# Interface variants of a minibinder against a bacterial nucleotidyltransferase domain protein

The starting design is a helical, 63-residue minibinder modeled against a bacterial polymerase beta nucleotidyltransferase domain-containing protein. All structures and binding effects here are computed predictions, not measurements.

Target sequence: MEADQAELFIEITSFFNKAKIPYMITGAWSAIFYGRPRASHDIDFVVELYNQDTWRVLEALKELPEDFSVQEEDIREAIKIKSVFNIIHLPTLLKIDIWLLKDEEFDRSRFKRRKQVKILGQLMWMVSAEDTILQKLRWYQMGKIEKHLVDAAFVYQIQQKNLDKKYLVSWAEKLKVLDLLKEIKKIKPEDYY

Starting binder sequence: MTEEEIDKKADEIYDDMKNKMTPEEQKEYLKKNFGLSDDFIAFFAMLGAEQVIAYLRFLLRRQ

A model of the two together, with the target as the first chain:
Amino acid sequence: MEADQAELFIEITSFFNKAKIPYMITGAWSAIFYGRPRASHDIDFVVELYNQDTWRVLEALKELPEDFSVQEEDIREAIKIKSVFNIIHLPTLLKIDIWLLKDEEFDRSRFKRRKQVKILGQLMWMVSAEDTILQKLRWYQMGKIEKHLVDAAFVYQIQQKNLDKKYLVSWAEKLKVLDLLKEIKKIKPEDYY
Amino acid sequence: MTEEEIDKKADEIYDDMKNKMTPEEQKEYLKKNFGLSDDFIAFFAMLGAEQVIAYLRFLLRRQ
């Protein structure tokens, strides 16, 4: 199941590369990549697109295999208001969410800090481990969904010395999640499985 | 184990897996020494050295 999703990432990232769409993998799969494997139905990308890119993206999407379903009007709207559009992989029914990069300080910082990682021997762009933690803490603060806190804790504890701790603290203060960052240092995330 | 010992051991295990084991031997090693499931081992196969070593450190820390 996770291997099937890795192949889907290869196919979509190959499309982004051919269309020259700057992107990063984010959301649940970034937490899985840096943390611990778990099931997730959600595949999330952030892409940098502007209104002038709309025609190019719509033409490029015609090159996607028939296995993928996407609505052109959703793409136009998402680019216009910097929201999200979906691509459905019909054989697996997996939903691929394509989030438009917002012009906000944290979003711009996250995108500049994206990392190239290897998945099945292919280089792909991934949000950083630090920004994965920070975004999960923001989501927990907003919705109190325990999974986000547990995801952040696994990433923190597995990555450990690979993390830029000063960066984490600085942004955790700006995003008002510093108490949550202190909390995930103390929890044993395996107790929640 | 100290953190330095964990770091050194994780690097040694990774090097041994990549340089001295077939893919099947790698799977059996991970199952035997860490109790990992087939799905988890397939996940490891998708990753590069940095993430595999990070997971190995985590696993050693928990023993």

The binder sits mainly on its helices 3 and 4. In helix 3, F40 and F43 rest against target P37, F43 also meets target I32, and M46 reaches target L120. L47, in the connecting loop, lies against target F33. Helix 4 presents Q51, Y55, F58 and R62 to a surface running from target F33 through I158 to E190. From helix 1, binder D7 forms a salt bridge with target K161.

## Helix 4 and its flanking contacts

Trial 1. Following M46→K + R62→L, the target is predicted to be bound less well than by the starting design, which remains the current lead. Binder M46 packs against target A6 and L120 and shares a backbone hydrogen bond with L120. Binder R62 hydrogen-bonds to target Q157 and pairs with target E190. The variant cannot be placed reliably, but either a charge at the nonpolar site or the loss of one at the polar site could be responsible.

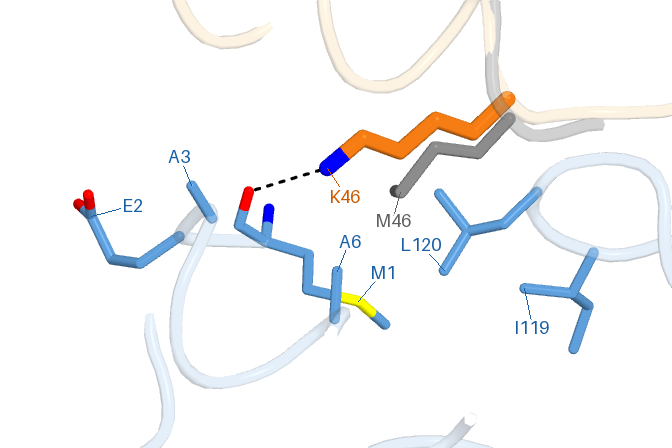
Binder M46→K is shown with target M1, E2, A3, A6, I119 and L120, with the old side chain gray, the new one orange and target residues blue. In every panel, a dashed line is a polar contact in that particular model; the discussion ignores those that don't recur across predictions.

Trial 2. With F58→N + R61→K introduced in helix 4, predicted affinity falls. In the current lead, F58 lies against target F154, Q157 and I158, whereas binder R61 only grazes target Q157 and Q160. The new contacts are uncertain. Exchanging a broad ring for a small amide seems the likelier cost, although the replacements are not tested apart.

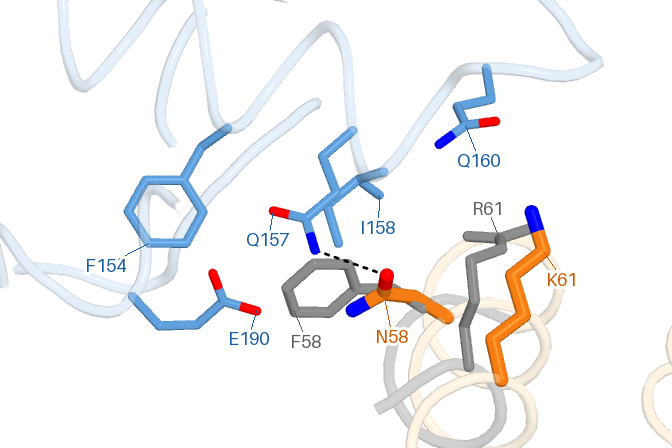
Binder F58→N + R61→K is shown with target F154, Q157, I158, Q160 and E190.

Trial 3. The pair under evaluation is D7→I + Y55→F, and the result is a looser predicted binder than the current lead. Binder Y55 hydrogen-bonds to the backbone of target I32 and G35 while resting against G35, P37 and I158. Phenylalanine lacks the hydroxyl for those bonds, and isoleucine cannot form a salt bridge with target K161. No dependable pose emerges, and either loss may contribute.

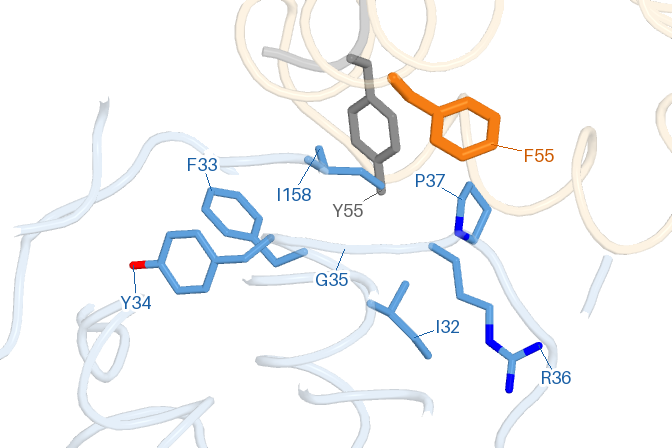
Binder Y55→F appears with target I32, F33, Y34, G35, R36, P37 and I158.

Trial 4. In the calculations, F40→W + F58→L is predicted to weaken binding greatly. Tryptophan enlarges the ring that meets target P37, while leucine offers less surface where binder F58 meets target F154, Q157 and I158. Both positions stay hydrophobic, which suggests that shape matters, though the variant's placement is unresolved.

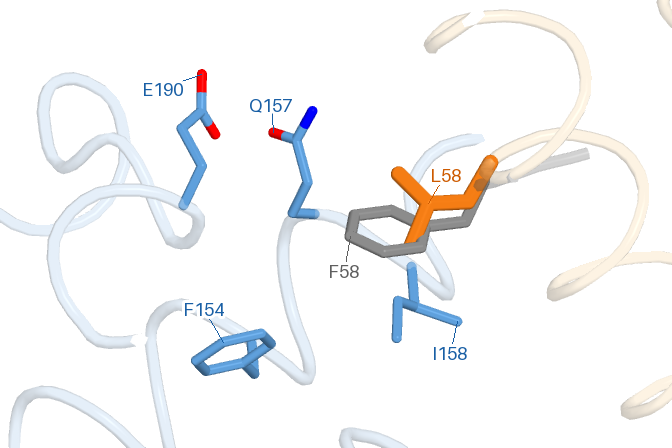
Binder F58→L appears with target F154, Q157, I158 and E190.

## The peripheral charges and the aromatic face

Trial 5. The D7→W replacement compromises predicted affinity for the target. Because it stands alone, the effect belongs to binder position 7. The tryptophan's contacts cannot be assigned, but a bulky neutral ring cannot reproduce the charge pairing of aspartate with target K161, which is a plausible reason for the decline.

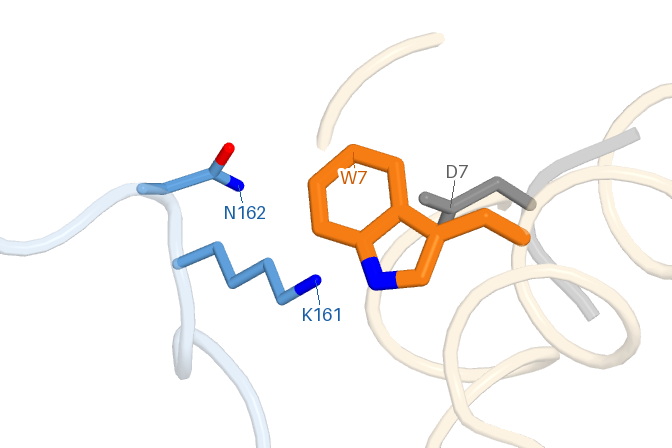
Binder D7→W is drawn beside target K161 and N162.

Trial 6. Following Y55→A + R62→Q, binding is expected to be far weaker than with the current lead. Alanine removes both the hydroxyl that engages the target backbone and the ring that touches target P37 and I158. Glutamine can still hydrogen-bond but offers no charge to target E190. A steeper loss than in trial 3 would fit a role for the ring itself, although the accompanying replacements differ and neither pose is reliable.

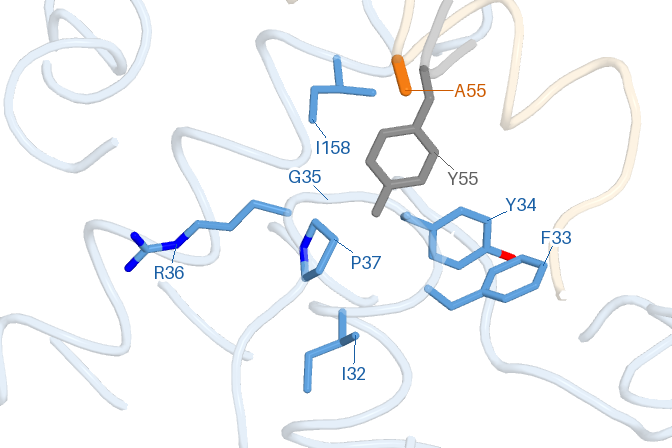
Binder Y55→A is drawn with target I32, F33, Y34, G35, R36, P37 and I158.

Trial 7. With F43→Y + F58→I in place, computed affinity falls sharply. Tyrosine adds a hydroxyl where binder F43 meets the nonpolar target residues I32 and P37. Isoleucine puts a shorter, branched side chain where a flat ring lies against target F154 and I158. Packing may suffer on both helices, but the model is too uncertain to show how.

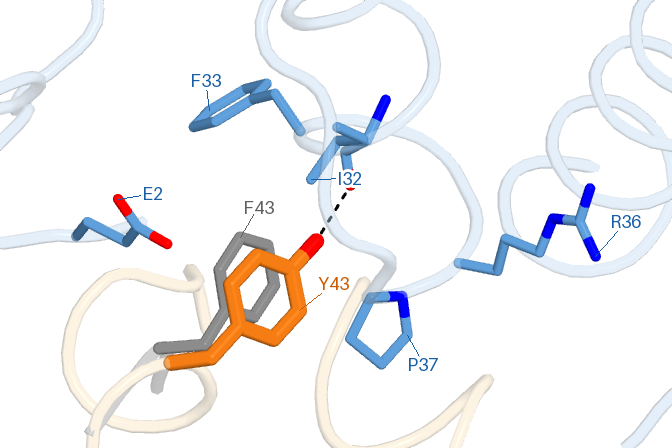
Binder F43→Y is shown among target E2, I32, F33, R36 and P37.

Trial 8. D7→L + F43→K is predicted to weaken binding severely. Leucine gives up the charge that pairs with target K161, and lysine brings a charge to the position facing target I32 and P37. Burying a charge without a partner is generally costly, though here that remains an inference because the variant has no well-defined pose.

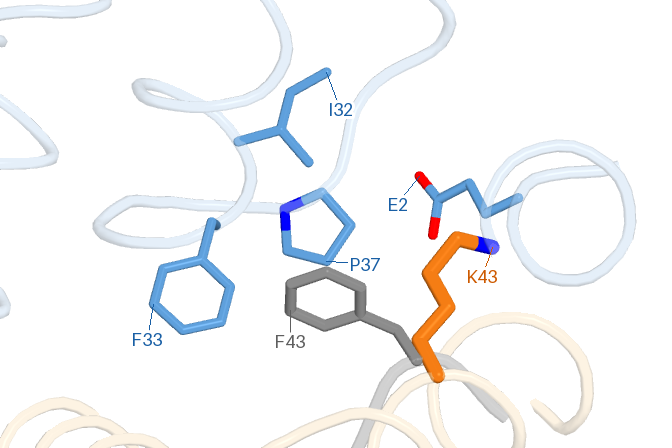
Binder F43→K, laid onto the earlier design's pose, is shown with target E2, I32, F33 and P37.

Trial 9. The D7→Y + R62→K combination lowers modeled affinity. The acidic partner of target K161 is again removed. Lysine keeps the positive charge at binder position 62 but lacks the branched guanidinium group that suits arginine to engaging both target Q157 and E190. The new contacts are unresolved, and since a replacement at position 7 can be costly alone, the lysine's share is unknown.

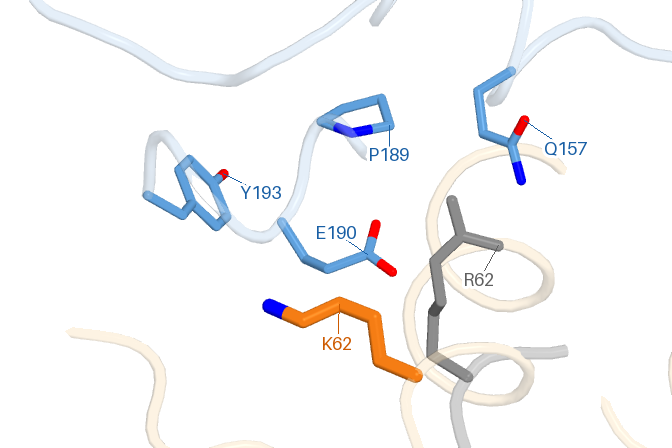
Binder R62→K appears with target Q157, P189, E190 and Y193.

## The target surface around F33, I158 and Q159

Trial 10. Following E50→T + Q51→M, early in helix 4, the target is predicted to be held far less tightly. Binder E50 only brushes target N162, but binder Q51 packs against target F33 and Y34 and hydrogen-bonds to Q159. Methionine has a similar length without the amide. Loss of that bond is a reasonable explanation, though there is no trustworthy pose and an effect of the threonine cannot be excluded.

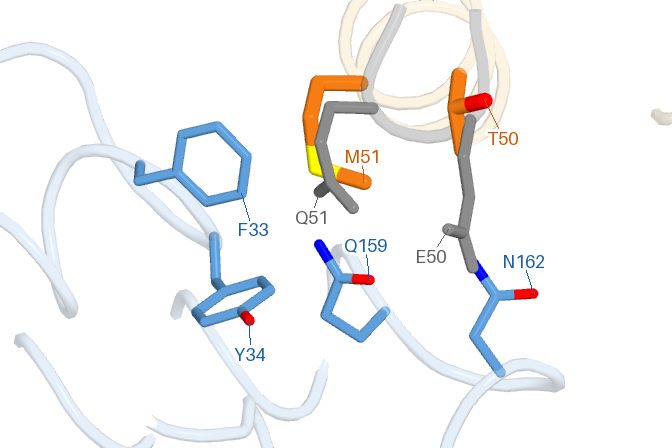
Binder E50→T + Q51→M is drawn with target F33, Y34, Q159 and N162.

Trial 11. With F43→N + F58→L introduced, predicted affinity drops steeply. The binder loses its rings against target I32 and P37 and against target F154, Q157 and I158, and where the variant sits is unclear. Both pairs containing F58→L fare very poorly, which casts suspicion on leucine without isolating it. A polar asparagine may also suit the surface at target P37 badly.

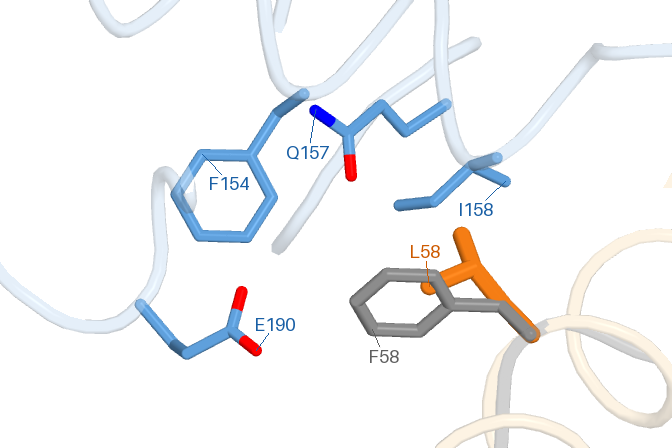
Binder F58→L, superimposed on the earlier design's pose, appears with target F154, Q157, I158 and E190.

Trial 12. The replacement evaluated is A54→L, and the variant is predicted to bind about as tightly as the current lead. Leucine, like alanine, only skims target I158, Q159 and N162, while binder Q51 loses its packing against target Y34. The added bulk in helix 4 appears to find no useful contact, and it is not carried forward.

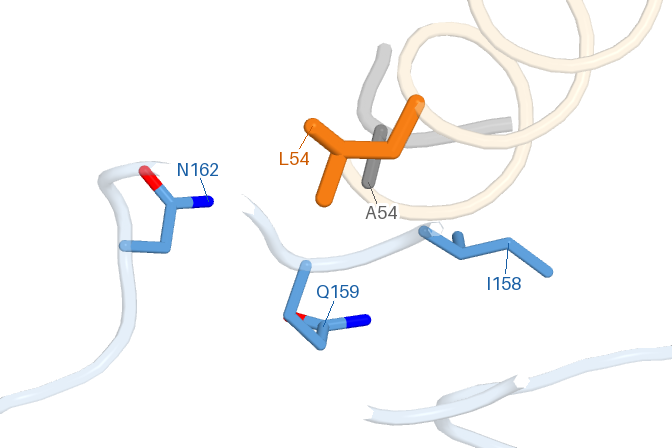
Binder A54→L is shown beside target I158, Q159 and N162.

## Helix 3 and the target loop around P37

Trial 13. In the calculations, F40→E + G48→P is predicted to strengthen binding greatly. Binder position 40 exchanges packing against target P37 for a salt bridge with target R36. In the binder loop, G48 scarcely reaches target K118, whereas P48 rests against target F33. Proline also restricts the backbone and may steady the turn between helices 3 and 4. The contributions cannot be separated, and both replacements enter the current lead.

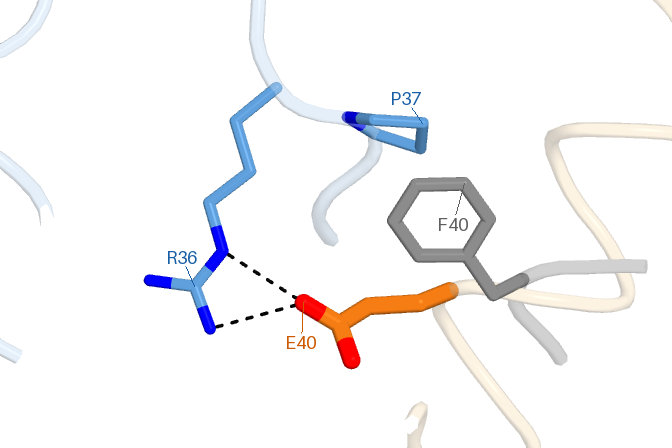
Binder F40→E is shown with target R36 and P37.

Trial 14. The F44→L + R61→S pair boosts predicted affinity over the current lead. Binder L44 packs against target P37, as the phenylalanine does before replacement. In helix 4, R61 lies against target Q160 in the lead, while S61 makes no persistent target contact. These contacts do not explain the gain. Both replacements are carried forward.

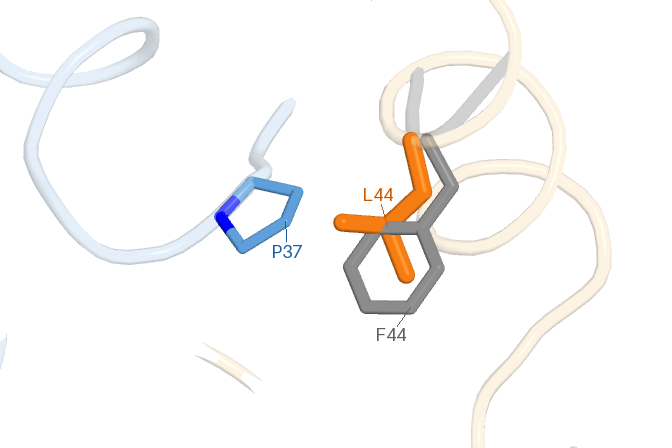
Binder F44→L is drawn beside target P37.

Trial 15. Following F43→I, the target is predicted to be bound far better than by the current lead. In that lead, F43 touches target E2, W29, P37, R38 and A39, whereas the smaller isoleucine meets target M1, P37 and R38. Elsewhere, binder E3 takes over from D7 in the salt bridge with target K161, and the like charge of binder R57 no longer lies close to that lysine. A compact nonpolar side chain may let the whole binder settle more favorably. This variant becomes the current lead.

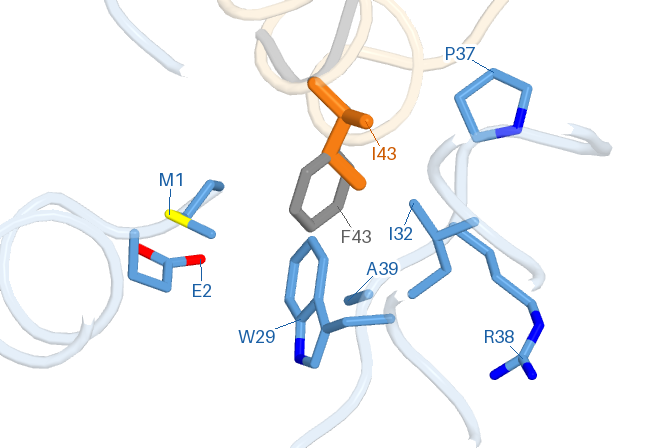
Binder F43→I appears among target M1, E2, W29, I32, P37, R38 and A39.

Trial 16. With E40→F + F58→Y introduced, computed affinity falls far below that of the current lead, and neither replacement is kept. In the lead, E40 now packs against target P37 without the earlier salt bridge, and the restored phenylalanine touches target R36 and P37. Binder Y58 retains the packing against target F154, Q157 and I158 and adds a hydrogen bond to E190. The contacts therefore do not account for the loss. Removing a negative charge near target R36, or partly burying a hydroxyl, might be responsible.

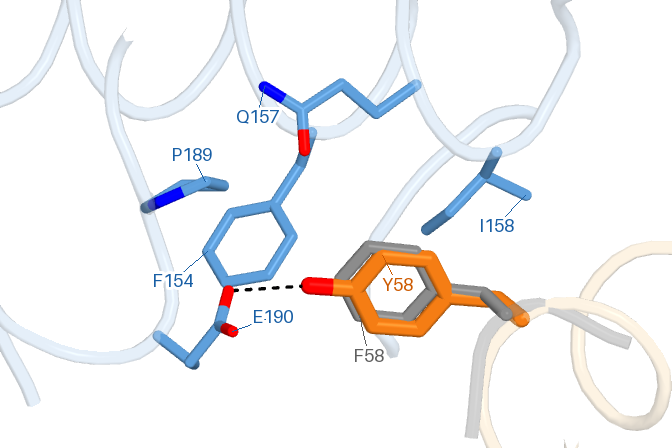
Binder F58→Y is shown with target F154, Q157, I158, P189 and E190.

## The interface as a whole

The best design is that of trial 15, which carries F40→E + F43→I + F44→L + G48→P + R61→S. It is predicted to bind far better than the starting design, and its interface is modeled with confidence.

Final binder sequence: MTEEEIDKKADEIYDDMKNKMTPEEQKEYLKKNFGLSDDEIAILAMLPAEQVIAYLRFLLSRQ

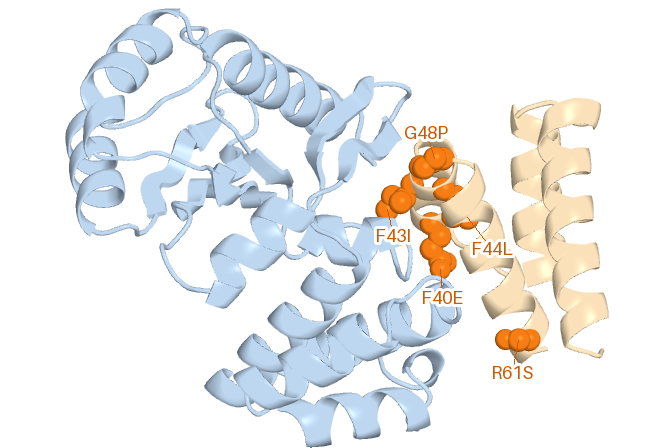
The final complex is shown with the target pale blue, the binder pale orange and the side chains that differ from the start as orange spheres.

Around target P37, the predictions favor a binder with compact nonpolar side chains at positions 43 and 44 and glutamate at 40, although only isoleucine at 43 is supported by a lone replacement. The favored design also sets M46 against target M1 and L120, and covers target F33 with L47, P48 and Q51, whose amide bonds to target Q159. Further along helix 4, it keeps Y55 against target P37 and I158, F58 against target F154, Q157 and I158, and R62 paired with target E190. An acidic residue in helix 1, here E3, complements target K161.

The predictions disfavor variants with polar or charged side chains at binder position 43, any of the tested substitutes for F58, or the loss of M46, Q51, Y55 or R62, though these cautions all rest on paired replacements. Extra bulk at binder position 54 brings no predicted benefit. Overall, they favor closely fitted nonpolar contacts on helix 3, an intact aromatic face on helix 4 and complementary charges at the edges.